The target, an SsgA family sporulation/cell division regulator from Amycolatopsis: MTAHGAFVSFRGHEHHHTLGRRFECMGGCSIDLSYLASNPYIVELEVIRDGTYRRWEISRELLVEGMTEPAGLGMVHVCPTGGMPGRVSVIKRVALATHVELILPRRRLQELLDRSHDIVPAGAESDHYGWDAVFAALGGGC

The starting design, a 73-residue minibinder: SLSEEQQIQHGLSYLLRRFEKAKKSGKPVEVEIDGRTFIFNPDGTLIVRDSKTGEILREFSQSYMEELLKSVQ

The binder's first helix lies along target Y41, L73, Y129 and W131, near the acidic E57, E61 and E65. Its strands and second helix meet target F135, L138 and the glycine-rich tail. Every structure and outcome here is predicted, not measured. Each mutant is compared with the parent, the best design so far, and edited positions always belong to the binder.

What do Y to F at position 14 and R to Q at position 17 do?

Computed binding goes down sharply. In the parent's first helix, Y14 rests against target Y41 and W131, while R17 touches L62 and forms a salt bridge with E65. The mutant cannot be placed reliably on the target, so its contacts are unknown.

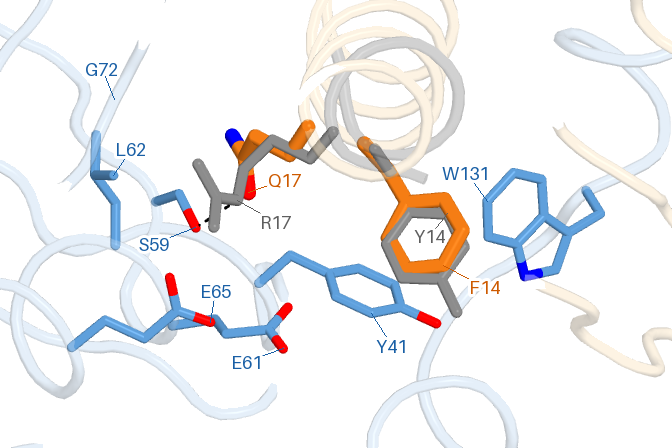
Edits Y14F and R17Q near target Y41, E65 and W131, with old side chains gray, new ones orange and target residues blue. In every panel, a dashed line is a polar contact in that particular model; a bond that most other predictions lack is treated as absent in the text.

What about I to F at position 33?

The mutant ranks worse. This first-strand residue keeps its contact with target W131 and adds S126, so lost contacts do not explain the result. The rigid ring may fit less comfortably than isoleucine.

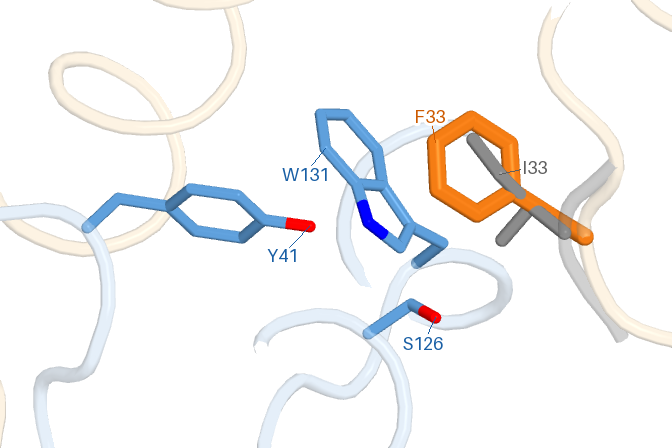
I33F beside target Y41, S126 and W131.

How does L to F at position 68 fare?

It is predicted to be neutral, and the parent stays. From the second helix, leucine touches target L138, and phenylalanine also reaches A137. Either hydrophobic side chain seems to serve.

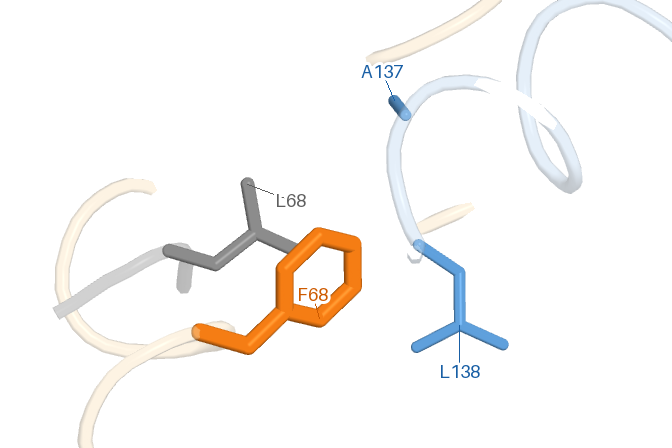
L68F beside target A137 and L138.

What follows from S to L at position 13?

The mutant is expected to be a stronger binder and becomes the parent. Serine has no lasting target contact, whereas leucine reaches from the first helix to target S59, probably burying more surface. Binder Q73 also gains a backbone hydrogen bond with target M75.

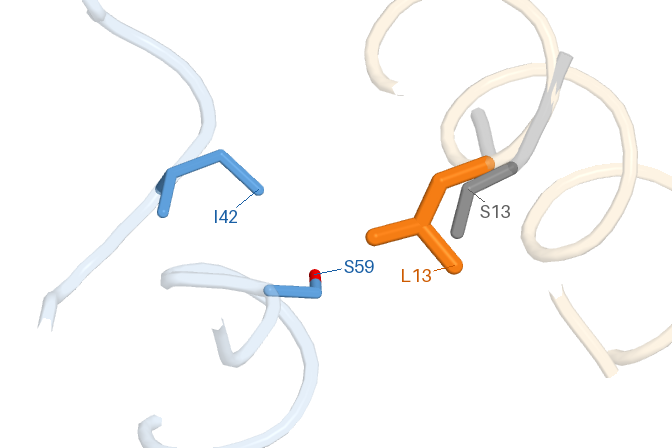
S13L near target I42 and S59.

And Q to S at position 7 with E to W at position 20?

Together they are predicted to be deleterious. Both lie in the first helix. S7 keeps the backbone hydrogen bond to target Y129 but loses glutamine's packing there and its bond to G130. W20 touches target L73 but lacks glutamate's hydrogen bond to that backbone. Either loss could matter.

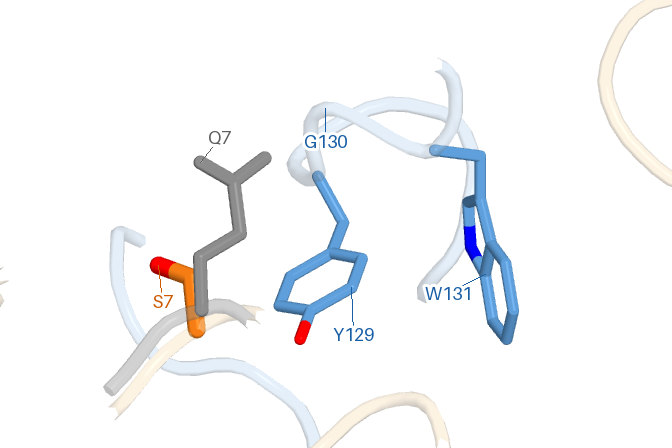
Q7S beside target Y129, G130 and W131.

What happens with E to S at position 20 and R to A at position 36?

Computed binding goes down. E20 meets target G72 and L73, and R36, on the second strand, lies against F135. Both replacements appear too short to stay in touch with the target.

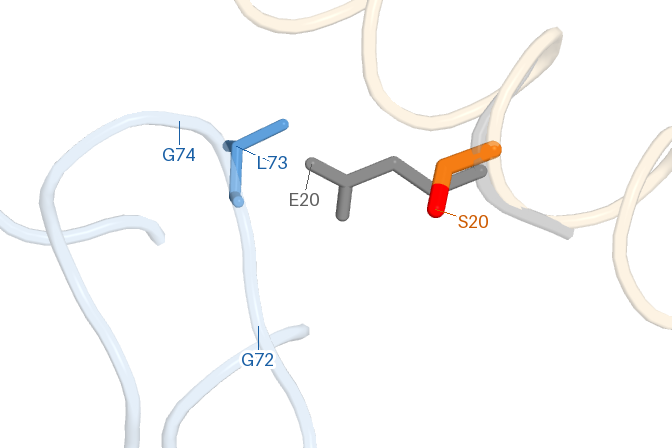
E20S near target G72, L73 and G74.

What comes of F to L at position 38 with R to N at position 58?

The pair is predicted to stabilize the complex and is carried forward. On the second strand, L38 retains the contact with target F135. On the fourth, N58 trades arginine's hydrogen bonds to the target backbone at F135 and G139 for one at G140, and touches C142. A short amide may suit this tail, though neither edit is tested alone.

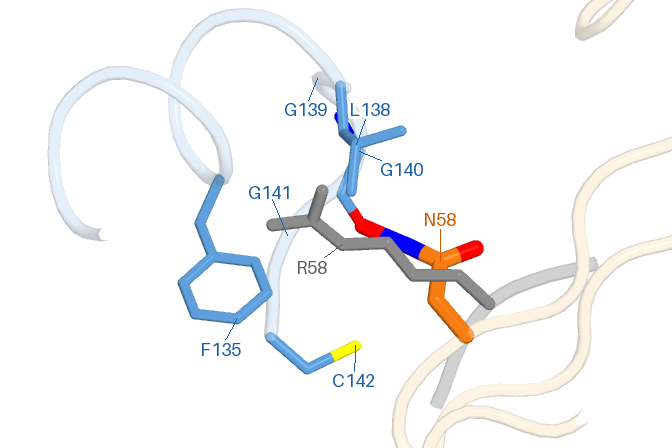
R58N beside target F135 and the tail from G139 to C142.

How do K to R at position 21 and Q to S at position 73 compare with the parent?

They rank worse. R21, in the first helix, keeps lysine's salt bridges to target E61 and E65, and the terminal S73 keeps the backbone bond with M75. These contacts offer no explanation, although binder N58 loses its bond to target G140.

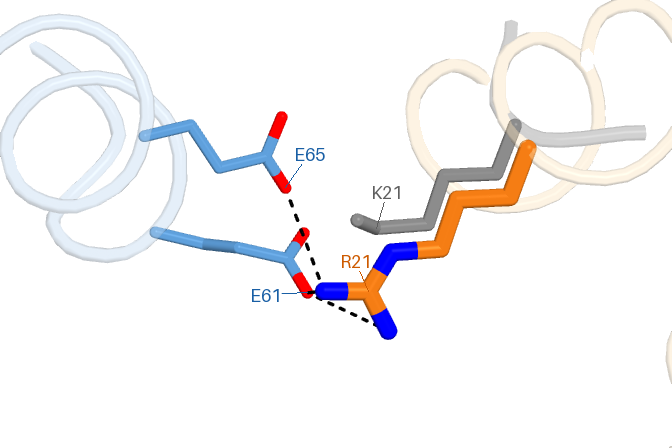
K21R facing target E61 and E65.

What is the effect of R to Y at position 17 and E to Q at position 20?

Computed binding goes up, and both edits enter the parent. Y17 gives up arginine's salt bridges but packs against target E61, L62 and L73, hydrogen bonding to E65 and the E61 backbone. Q20 bonds to the backbone of target G72 instead of L73, and binder L13 and L16 settle against L73. Tyrosine plausibly suits this mixed nonpolar and acidic patch, but the credit is shared.

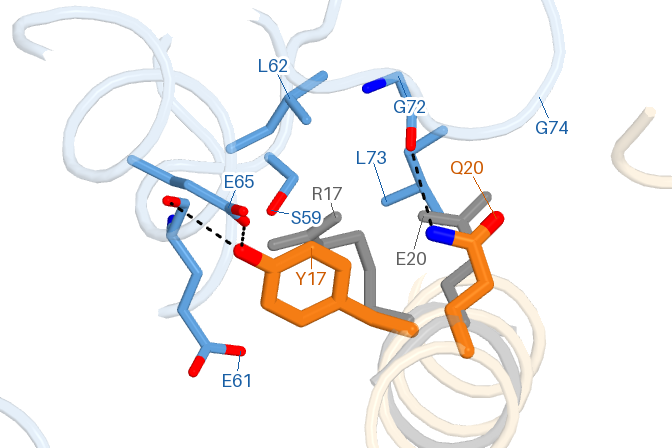
R17Y and E20Q among target E61, L62, E65, G72 and L73.

What does Q to K at position 9 change?

The ranking stays about the same, so the parent is kept. Glutamine has no persistent partner, while lysine forms a salt bridge from the first helix to target E57. Competition from water may leave that pairing worth little.

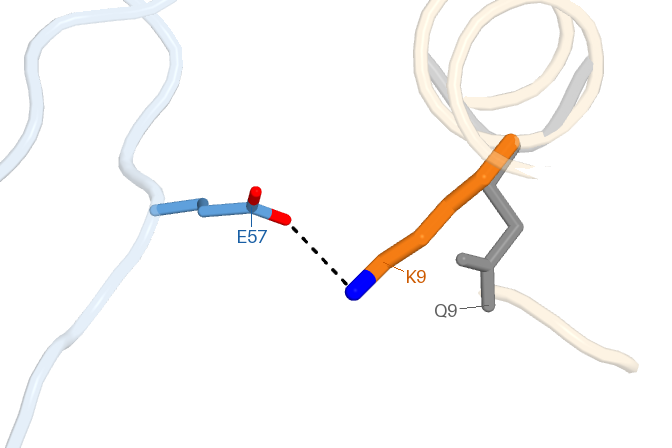
Q9K near target E57.

What about L to S at position 13 with Y to R at position 17?

This mutant is expected to be a weaker binder. S13 lets go of target L73. R17 meets target S59 and pairs with E61, but abandons L62, E65 and L73. With Q20 still present, the drop suggests that packing by L13, Y17 or both matters.

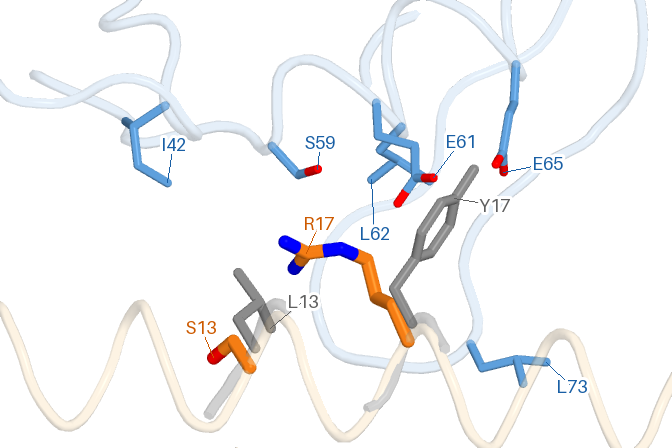
L13S and Y17R near target S59, E61, L62 and L73.

How do Y to F at position 14 and R to D at position 36 fare?

They are predicted to destabilize the complex. F14 still lies against target Y41 and W131, but D36 only grazes F135, and binder L15 and Y17 lose contacts. The missing hydroxyl, the shorter acidic side chain or both could be responsible.

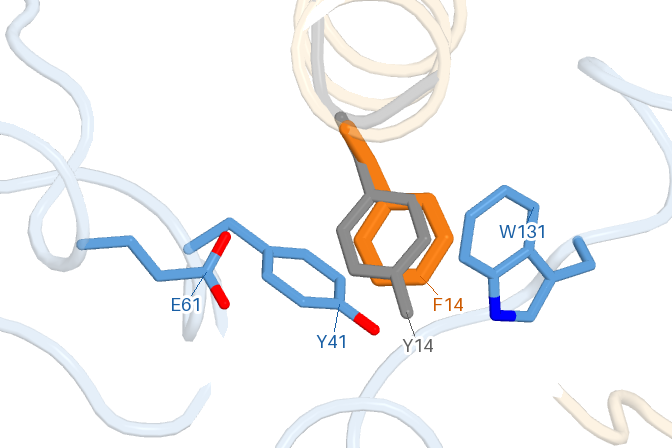
Y14F beside target Y41, E61 and W131.

And L to M at position 2 with I to V at position 33?

The mutant ranks worse. In the opening loop, M2 keeps target N39 and adds Y129. V33 retains isoleucine's partners, target S126, W131 and F135, though it may fill the space less fully. Binder F60 also loses some contact with the target's tail.

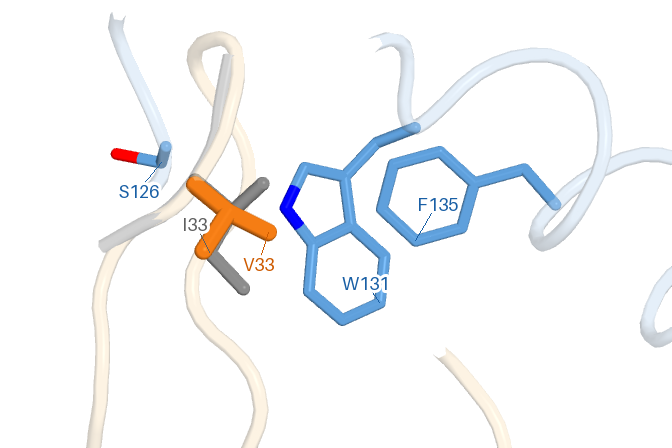
I33V beside target S126, W131 and F135.

Where does I to T at position 47 lead?

The edit is predicted to be neutral and is not kept. Neither residue at this third-strand position has a sustained target contact, which probably explains the tolerance.

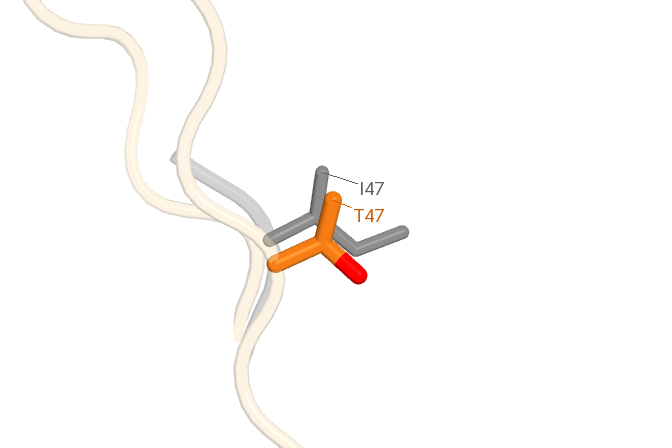
I47T, with no target residue close enough to draw.

What do R to Y at position 18 and S to G at position 61 do?

They are predicted to be strongly deleterious. In the first helix, R18 forms a salt bridge with target E61, which tyrosine merely brushes. The binder's loop residue 61 loses only a faint contact with target C142. The lost charge pair is the likelier cause, though glycine could also loosen the loop.

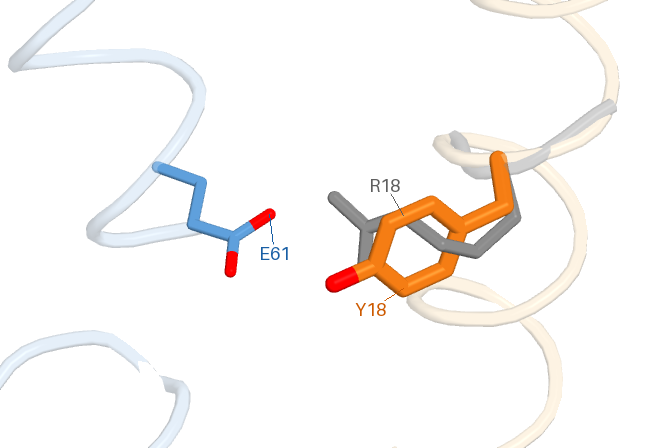
R18Y near target E61.

What happens with Y to L at position 14?

The mutant is expected to be a much weaker binder. Leucine still touches target Y41 and W131, so the partners alone do not explain it. Tyrosine's broad ring probably fits these aromatics better, and its hydroxyl may matter too, since both mutants with phenylalanine here also rank lower.

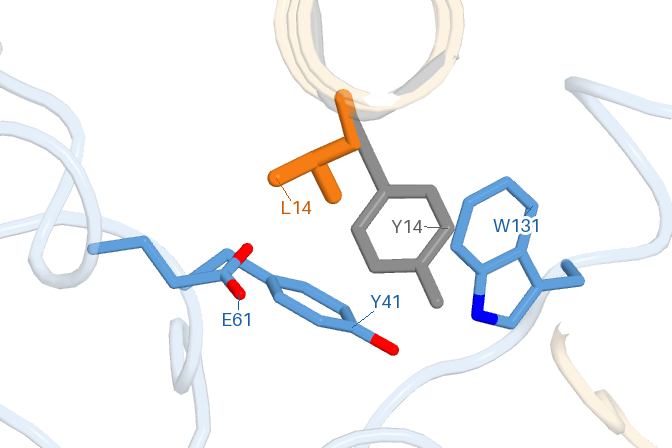
Y14L beside target Y41, E61 and W131.

What comes of Q to K at position 62 with Y to H at position 64?

These second-helix edits are predicted to be beneficial and join the parent. Position 62 stays clear of the target. H64 keeps the hydrogen bond to the backbone of target L138 but sheds tyrosine's packing on L138 and G141, while binder L68 gains A137. A smaller ring or added positive charge might help, but the contacts give no clear reason.

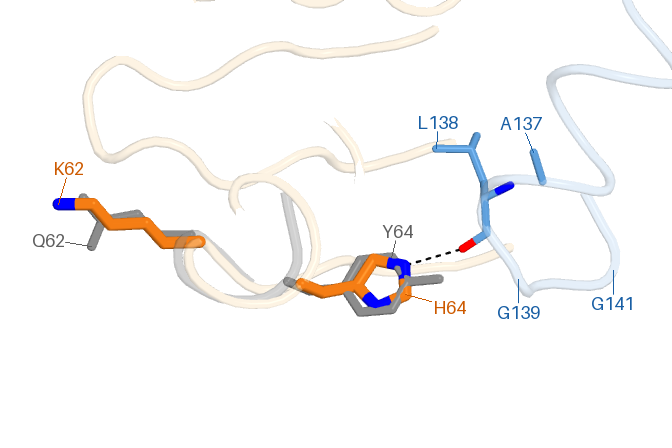
Q62K and Y64H, with target A137, L138, G139 and G141.

How do L to F at position 13 and Y to W at position 17 compare?

Computed binding goes down. F13 still touches target L73, and W17 covers E61, L62, E65 and L73, but tyrosine's hydrogen bond to E65 disappears. That loss, or crowding by the larger rings, may account for the drop.

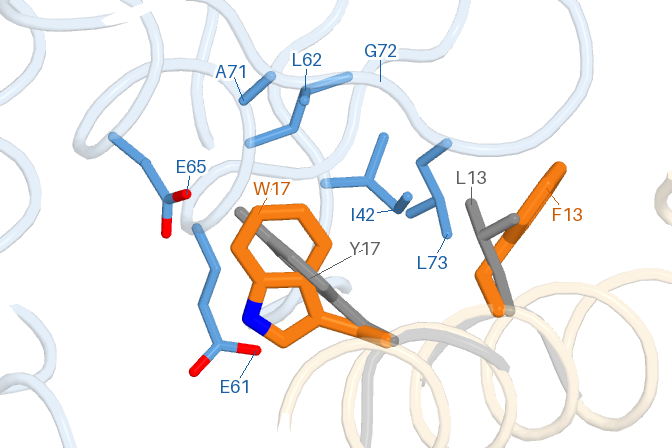
L13F and Y17W among target E61, L62, E65 and L73.

The best design carries L13, Y17, Q20, L38, N58, K62 and H64. It ranks far better than the start, with a confidently predicted interface.

Its sequence is: SLSEEQQIQHGLLYLLYRFQKAKKSGKPVEVEIDGRTLIFNPDGTLIVRDSKTGEILNEFSKSHMEELLKSVQ

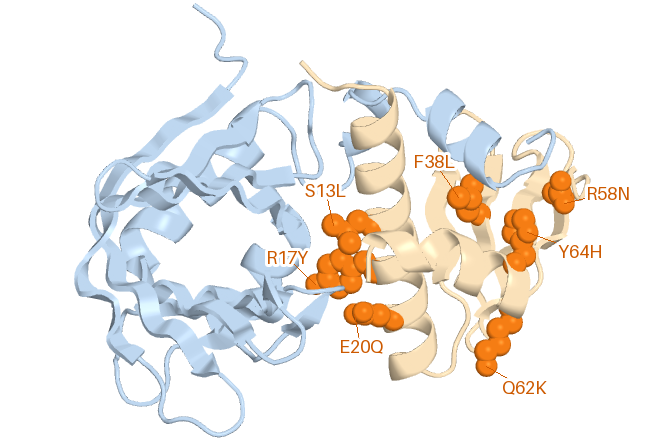
The final complex, target pale blue and binder pale orange, with side chains that differ from the start as orange spheres.

What does this target want from a binder?

The predictions favor a first helix with tyrosine at 14 against target Y41 and W131, and leucine at 13 near L73. With less certainty, because they change only in paired edits, they favor tyrosine at 17 between target L62, E65 and L73, a positive charge at 18 facing E61, and glutamines at 7 and 20 that reach the target backbone.

Along target W131, F135 and L138, they favor isoleucine at 33, hydrophobic residues at 38 and 68, and arginine's long side chain at 36. Asparagine at 58 and histidine at 64 suit the target's tail in the models, though neither is tested alone.

The main thing to avoid is leucine at 14. Phenylalanine at 33 is also disfavored, as are mutants that remove the charge at 18, shorten 20 and 36, or enlarge 13 and 17 together. Extra contacts, such as a salt bridge from position 9, do not by themselves improve predicted binding.